# Mutations in a minibinder against integration host factor

The target is integration host factor from Actinomycetes.

Target sequence: MTATEKKQQAARDKLTELGAAYNAAEEQLDAARTALNEGIVEVLKARTLGPSEVTRLVPYERQHVGRISKAAGIPPLRERTVVSAKKAAGGESSS

Starting binder sequence: SVLDQPPIDKMTREELEAYAERLGEEMDRTLERMKTEMREGMDMVRKLQAAGMSKETIALVANATMAKYNVLAEIYGLLASMRQDVMEALS

Co-folded model of the target and the binder:
């Protein structure tokens, strides 16, 4: 094996090692996301927080929080129908 | 891939020039991935902090972000070293 061939093989070996290290870091991130999702399910099941407040507190969009809730089998809160959100001057000031 | 090449001492000048260009393109892509990973990781950390998540969970995300960034930086350095070898062969 020439000196050039040895250097190229060492580069392949190093990139393989670095790829494995990258995948391990991705697994750590997945674990953090799992812990976050479990926390979301817990507060929604206990009705400690509603989906709107959870959405404001976590790095997810409302639809994503809804998918987490549905996948966990949490019955949706049926909001009582308010005669038009427009009625409330405060409806325009709500977030 | 940039690793599936014959030894550079067996390449023609045209092959060396093309290889240097491919290595440069891969370096550019790696640098962009580094920027993206840092931006997205720091954004996640900020949001988790604002949500009052545990220090353990926030650290997990921060550590994973830094691990990915550091791996990409090492890949960038390796590609740069390979490209330098090609440029020296062209000189």
């Amino acid at each position: 094996m020439t000196a050039t061939e040895k250097k190229q093989q060492a580069a392949r070996d190093k990139l393989t090692e670095l790829g494995a290290a990258y995948n391990a870091a991705e697994e750590q991130l997945d674990a953090a996301r799992t812990a976050l999702n479990e926390g979301i399910v817990e507060v929604l099941k206990a009705r400690t927080l509603g989906p709107s407040e959870v959405t404001r507190l976590v790095p997810y969009e409302r639809q994503h929080v809804g998918r987490i809730s549905k996948a966990a089998g949490i019955p949706p809160l049926r909001e009582r129908t308010v005669v038009s959100a427009k009625k409330a001057a405060g409806g325009e000031s709500s977030s | 891939s940039v690793l599936d090449q014959p030894p550079i001492d067996k390449m023609t000048r045209e092959e060396l020039e093309a290889y240097a260009e491919r290595l440069g393109e891969e370096m550019d892509r790696t640098l962009e991935r580094m920027k993206t990973e840092m931006r997205e990781g720091m954004d996640m950390v900020r949001k988790l902090q604002a949500a009052g998540m545990s220090k353990e969970t926030i650290a997990l995300v921060a550590n994973a972000t830094m691990a990915k960034y550091n791996v990409l930086a090492e890949i960038y350095g390796l590609l740069a070293s390979m490209r330098q070898d090609v440029m020296e062969a062209l000189s």

Every structure described here, and every rise, fall or tie in rank, is a computational prediction rather than a measurement.

1. Changing methionine 44 to leucine, in the binder's first helix, leaves the rank about level with the starting design. Both side chains lie against target Pro59, so one hydrophobic residue seems able to stand in for the other. The starting design remains the reference, meaning the best design so far, on which each new mutant is built and against which it is judged.

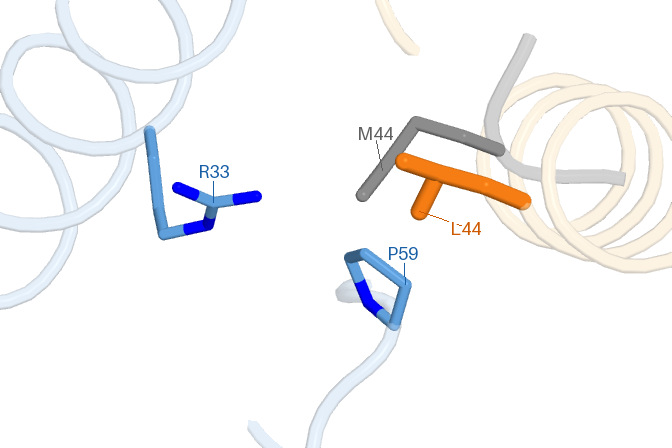
Methionine 44 to leucine beside target Arg33 and Pro59, with the old side chain in gray, the new one in orange and target residues in blue. These views use one predicted model apiece and draw its polar contacts as dashes; only those that persist from model to model count as bonds in the text.

2. Valine 61 to alanine and valine 71 to isoleucine, both in the second helix, together rank higher. Binder Ile71 keeps the valine's partners, target Leu18, Ala21 and Tyr22, and its extra carbon may fill that hydrophobic patch better. Ala61 only grazes target Leu29, where the valine rested, while binder Thr57 gains contact with target Ala32. Better filling or less crowding could be responsible, and both mutations enter the reference.

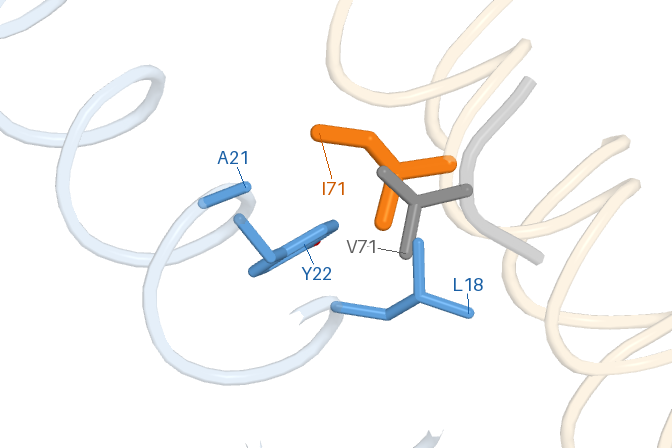
Valine 71 to isoleucine, with target Leu18, Ala21 and Tyr22.

3. With threonine 57 to tryptophan and alanine 64 to phenylalanine, the mutant ranks far lower. In the reference, these small second-helix residues sit close to the target, Thr57 against its Ala32 and Ala64 against its Gln28 and Leu29. The mutant cannot be placed reliably on the target, so its contacts are unknown. One or both aromatic side chains may be too large to fit between the helices.

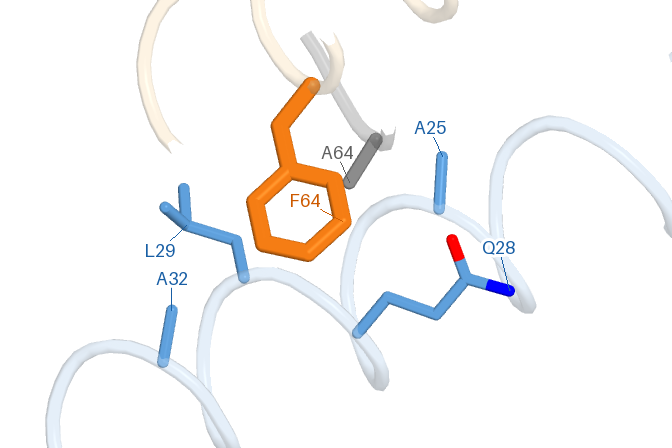
Alanine 64 to phenylalanine, with target Ala25, Gln28, Leu29 and Ala32.

4. Isoleucine 8 to lysine, in the binder's N-terminal loop, lowers the rank. The isoleucine nestles against target Thr4 and Gln8 and makes a backbone hydrogen bond to the latter. Lysine hardly reaches either, and its neighbors let go too: binder Pro6 loses a backbone hydrogen bond to target Gln8, and binder Asp9 leaves target Thr4. A branched hydrophobic side chain probably helps seat the whole loop.

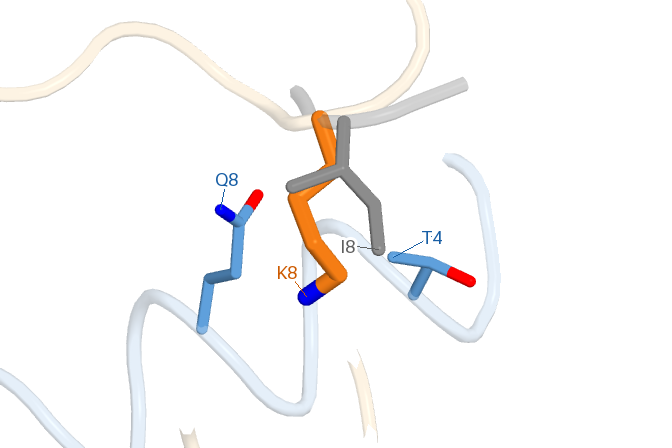
Isoleucine 8 to lysine, with target Thr4 and Gln8.

5. The mutant combining leucine 48 to lysine with aspartate 85 to leucine ranks far lower. In the reference, first-helix Leu48 meets target Leu36, and second-helix Asp85 forms a salt bridge with target Lys7. The mutations offer a charge to a hydrophobic partner and withdraw one from a charged partner. Either could be costly, but no dependable model of the complex emerges, and their effects cannot be separated.

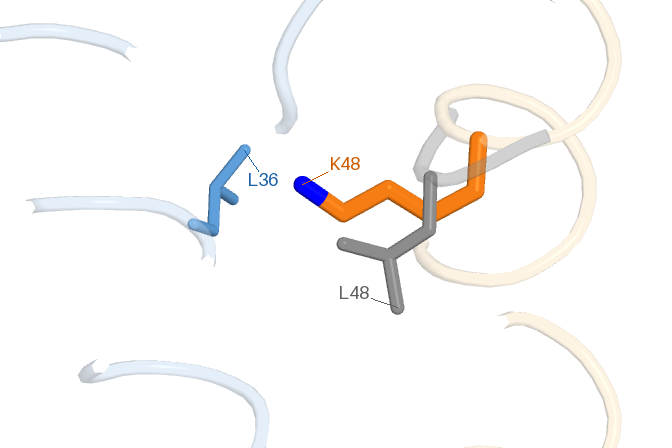
Leucine 48 to lysine beside target Leu36, with the mutant overlaid on the reference pose.

6. Threonine 57 to glutamine makes little difference to the rank. The threonine's contact with target Ala32 gives way to a faint one with target Ala35, and binder Leu60 parts from target Gln28. These contacts appear dispensable, and the reference keeps its threonine.

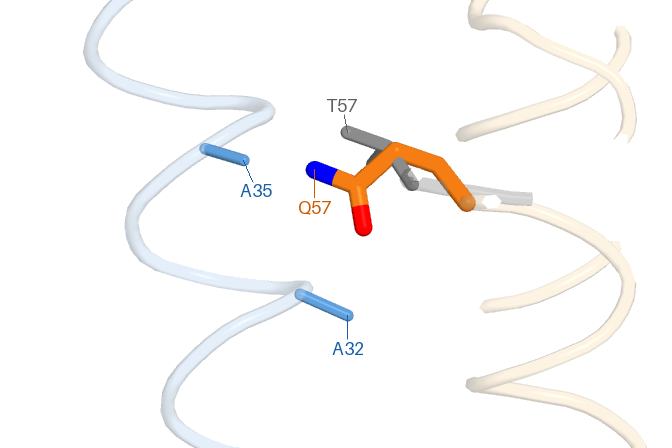
Threonine 57 to glutamine, with target Ala32 and Ala35.

7. Lysine 47 to glycine, in the first helix, ranks higher and is carried forward. The lysine leans on target Pro59, whereas glycine only skims target Leu36, Leu57, Val58 and Pro59. Binder Met44 now reaches target Leu36 and binder Ala50 reaches target Leu57, although binder Met53 and Thr57 lose their respective contacts with target Leu36 and Ala32. Glycine usually destabilizes a helix, but removing the long side chain may let this one settle more favorably against the target.

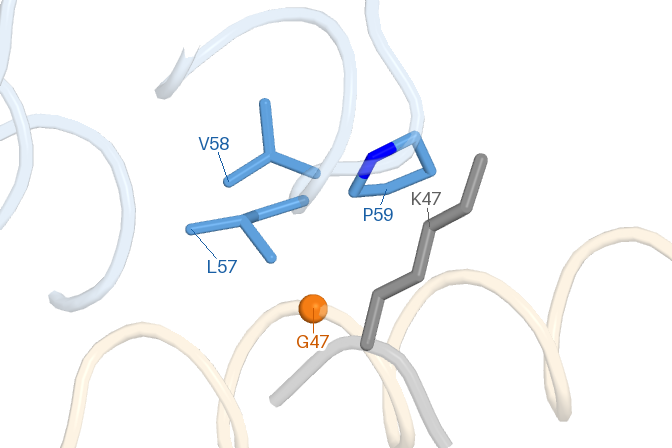
Lysine 47 to glycine, with target Leu57, Val58 and Pro59.

8. Pairing glutamate 37 to phenylalanine with alanine 50 to arginine, both in the first helix, gives a lower rank. Phenylalanine touches target Tyr22 but cannot make the glutamate's hydrogen bond to it. Arginine keeps the alanine's contact with target Leu57 while bringing a charge near that hydrophobic residue. Either change might explain the drop, which comes despite binder Thr57 regaining target Ala32.

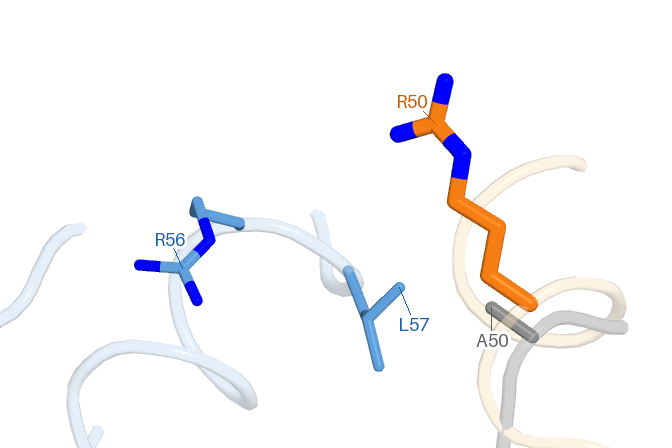
Alanine 50 to arginine, with target Arg56 and Leu57.

9. Leucine 3 to phenylalanine and isoleucine 8 to asparagine, both in the N-terminal loop, rank lower as a pair. Phe3 retains target Leu15 but loses the leucine's packing and backbone hydrogen bond with target Arg12. Asn8 finds no lasting partner, and binder Pro7 and Asp9 come away from target Glu5 and Thr4. The resemblance to mutant 4 suggests that a polar residue at position 8 loosens the loop, though the phenylalanine may contribute.

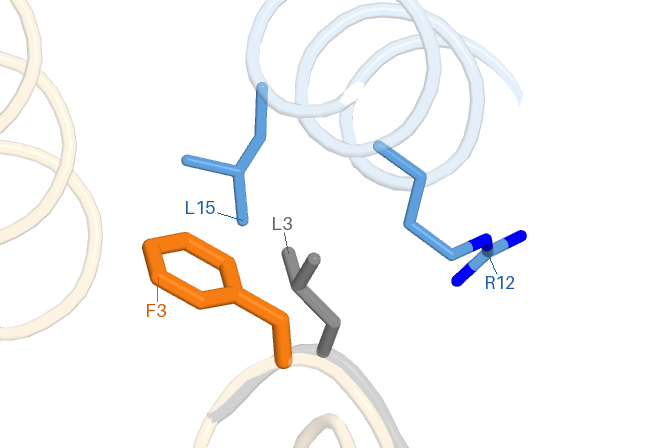
Leucine 3 to phenylalanine, with target Arg12 and Leu15.

10. Glutamate 37 to arginine ranks on a par with the reference and is not kept. Arginine also hydrogen bonds to target Tyr22, and it removes a negative charge close to target Glu26. Since relieving that apparent repulsion brings no gain, the hydrogen bond may matter more here than the sign of the charge.

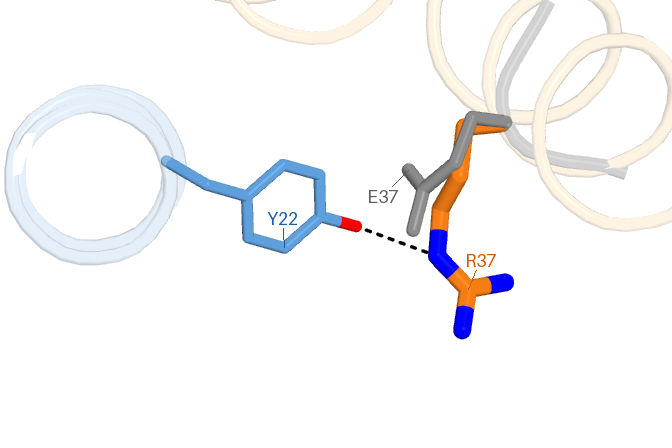
Glutamate 37 to arginine, with target Tyr22.

11. Mutating isoleucine 71 to phenylalanine sends the rank lower. The ring still meets target Leu18 and Tyr22 but exchanges target Ala21 for Gly19. Nearby, binder Ala64 and Glu74 gain contacts, while in the loop binder Pro7 loses target Glu5, and binder Ile8 loses target Thr4 and its hydrogen bond to target Gln8. The bulky ring seems to shift the binder at the loop's expense, showing how a mutation can act beyond its own site.

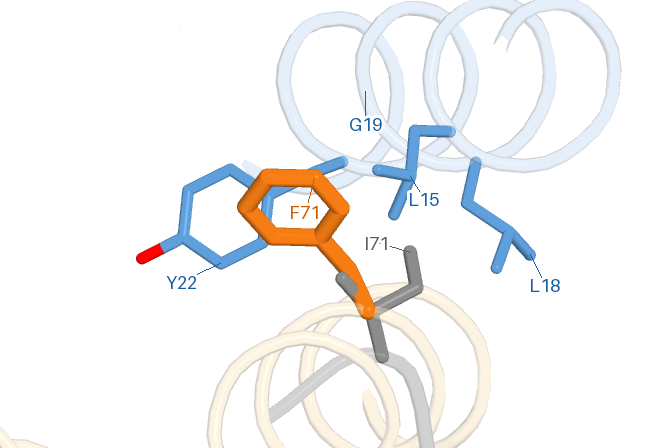
Isoleucine 71 to phenylalanine among target Leu15, Leu18, Gly19 and Tyr22, with the reference binder overlaid on the mutant's pose.

12. After alanine 50 to proline, the rank is essentially unchanged. Proline rests on target Leu57 as alanine does. Binder Met44 gains target Leu29, while binder Ile8 and Leu60 lose target Thr4 and Gln28. Proline often disrupts helices, and may be tolerated here because the first helix is about to end. Alanine stays in the reference.

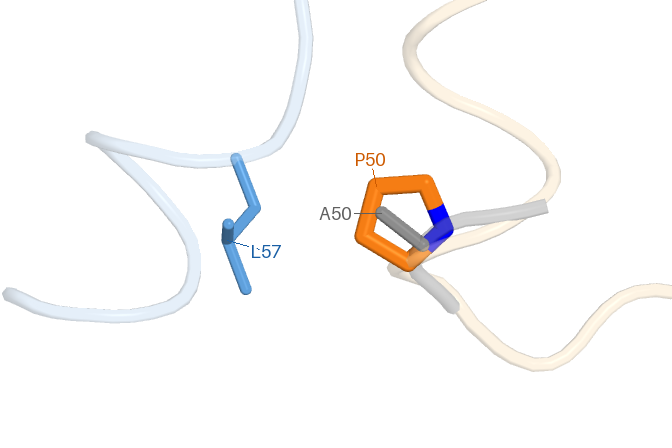
Alanine 50 to proline, with target Leu57.

13. Methionine 44 to leucine together with leucine 78 to valine ranks higher, and both are retained. Leu44 keeps target Arg33 and Leu36 but releases Pro59, while second-helix Val78 keeps target Ala11 and Leu15 but releases Lys14. Elsewhere, binder Ala51 gains target Gly39 and binder Lys68 gains target Leu29, so shorter side chains may allow a closer fit. The tie in mutant 1 hints that the valine matters, but the reference has changed since then, leaving the credit uncertain.

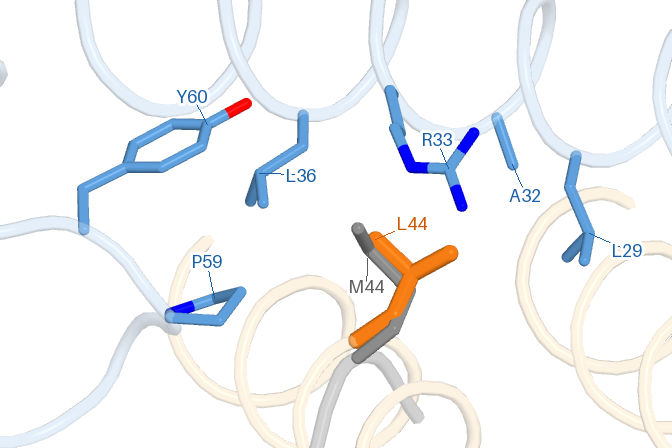
Methionine 44 to leucine, with target residues including Arg33, Leu36 and Pro59.

14. Alanine 51 to methionine, at the end of the first helix, ranks higher and becomes part of the reference. Alanine touches only target Gly39, whereas methionine extends among target Leu36, Gly39, Ile40, Val43, Leu57 and Val58. Binder Met53 also picks up target Gly39. The long, flexible side chain probably fills a hydrophobic pocket that alanine leaves mostly empty.

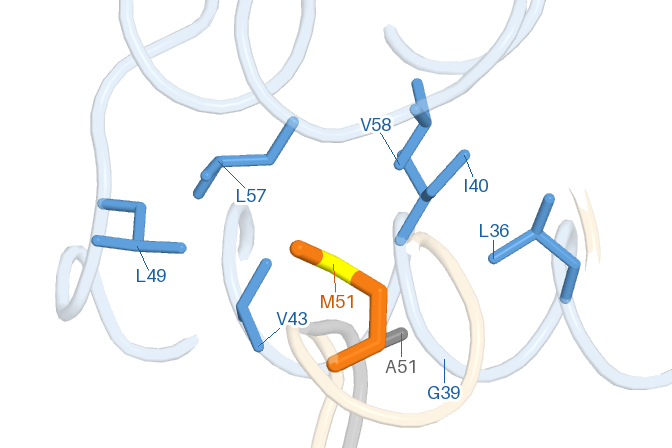
Alanine 51 to methionine, with target Leu36, Gly39, Ile40, Val43, Leu49, Leu57 and Val58.

15. A mutant carrying proline 6 to histidine and alanine 61 to phenylalanine ranks far lower. In the loop, either residue at position 6 just brushes target Gln8. Phe61 presses against target Leu29, Ala32, Arg33 and Leu36, where alanine made little contact, but binder Leu44, Met51 and Met53 lose target Arg33, Val43 and Ala35, respectively. The ring may wedge the helices apart, gaining contacts at its neighbors' cost, although an effect of the histidine cannot be excluded.

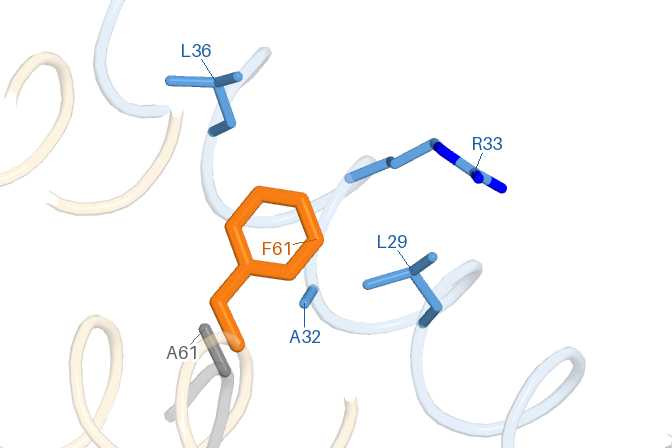
Alanine 61 to phenylalanine, with target Leu29, Ala32, Arg33 and Leu36.

16. Alanine 67 to leucine, in the second helix, roughly ties with the reference and is set aside. Leucine makes fuller contact with target Ala25, but binder Arg33 loses its hydrogen bond to target Tyr22 and binder Leu60 leaves target Gln28. The gain and losses may cancel.

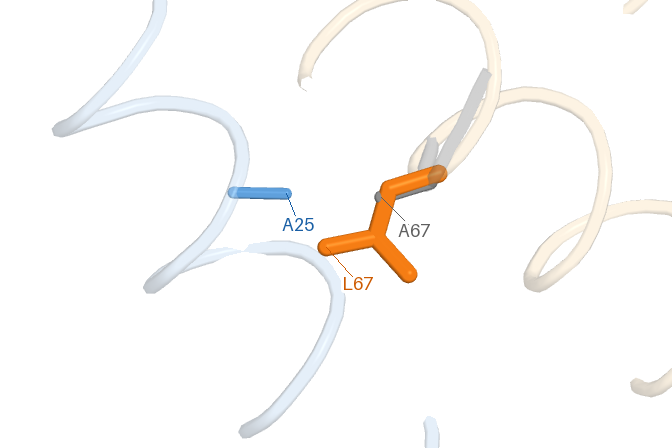
Alanine 67 to leucine, with target Ala25.

17. With leucine 60 to glutamate and glutamate 74 to leucine, both in the second helix, the rank holds steady. Glu60 gives up the contact with target Gln28, while Leu74 lies against target Leu18 just as the glutamate did. Binder Leu44 and Leu48 add contacts with target Ala32 and Ala35. Both mutated positions may be tolerant, or their effects may offset each other. Neither mutation is kept.

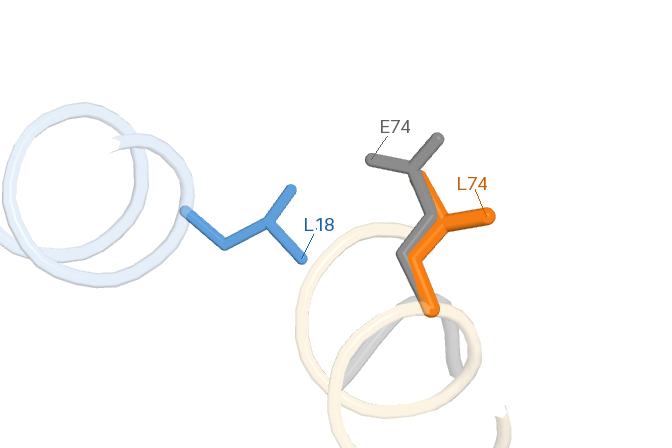
Glutamate 74 to leucine, with target Leu18.

18. Lysine 68 to leucine ranks about the same, so the reference stands. From the second helix, both side chains lie along target Tyr22, Ala25 and Glu26. Leucine loses target Leu29 but removes a positive charge near target Arg33, and binder Leu44 and Leu48 again reach target Ala32 and Ala35. The lysine probably serves here mainly through its hydrocarbon stem, which leucine can mimic.

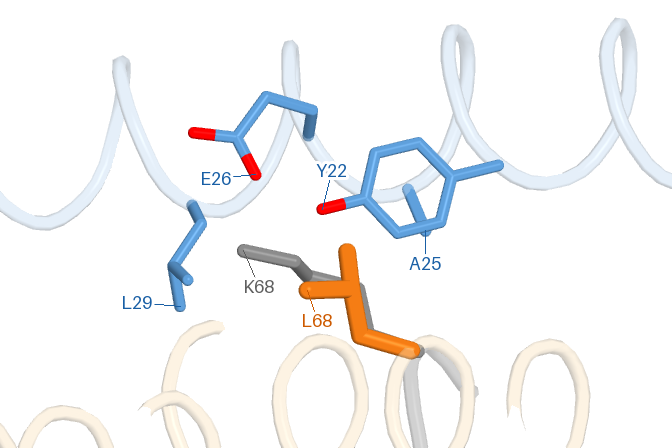
Lysine 68 to leucine, with target Tyr22, Ala25, Glu26 and Leu29.

The best design overall is mutant 14, which ranks far higher than the start and has a confidently predicted interface. It carries methionine 44 to leucine, lysine 47 to glycine, alanine 51 to methionine, valine 61 to alanine, valine 71 to isoleucine and leucine 78 to valine.

Final binder sequence: SVLDQPPIDKMTREELEAYAERLGEEMDRTLERMKTEMREGMDLVRGLQAMGMSKETIALAANATMAKYNILAEIYGVLASMRQDVMEALS

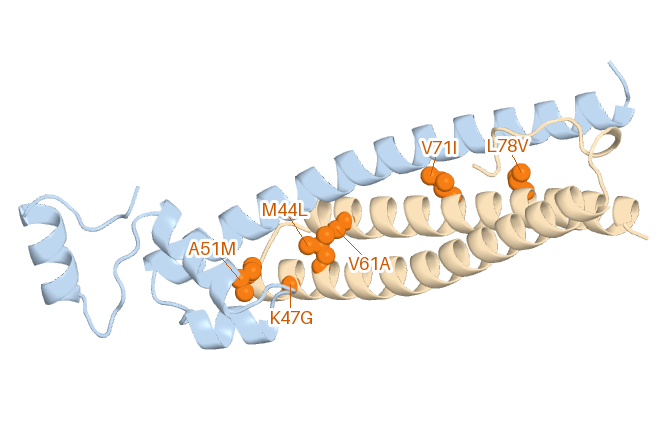
The final complex, with the target in pale blue, the binder in pale orange and side chains that differ from the start as orange spheres.

Against this target, the predictions favor a long hydrophobic face with side chains sized to the available space. At one end, binder Met51 fills the pocket around target Ile40, Val43 and Leu57, while binder Leu44 and Leu48 cover target Leu36. Further along, medium-sized binder residues Ile71, Ile75, Val78 and Met82 follow the strip formed by target Tyr22, Ala21, Leu18, Leu15 and Ala11. The binder's loop appears to need a hydrophobic residue such as isoleucine at position 8, with Leu3 also in contact. The favored design keeps hydrogen bonds from binder Arg33 and Glu37 to target Tyr22 and a salt bridge from binder Asp85 to target Lys7, though their separate contributions are unresolved.

Where the proteins come close, the predictions favor small binder residues: glycine at 47 and, on the evidence of paired mutations, alanine at 61 and 64. They disfavor lysine at 8 and phenylalanine at 71. With less certainty about each individual mutation, they also argue against aromatic rings at 3, 37, 57, 61 and 64, asparagine at 8, positive charges at 48 and 50, and loss of the negative charge at 85. Added bulk is predicted to help where a pocket can receive it, and to hurt where it displaces the rest of the interface.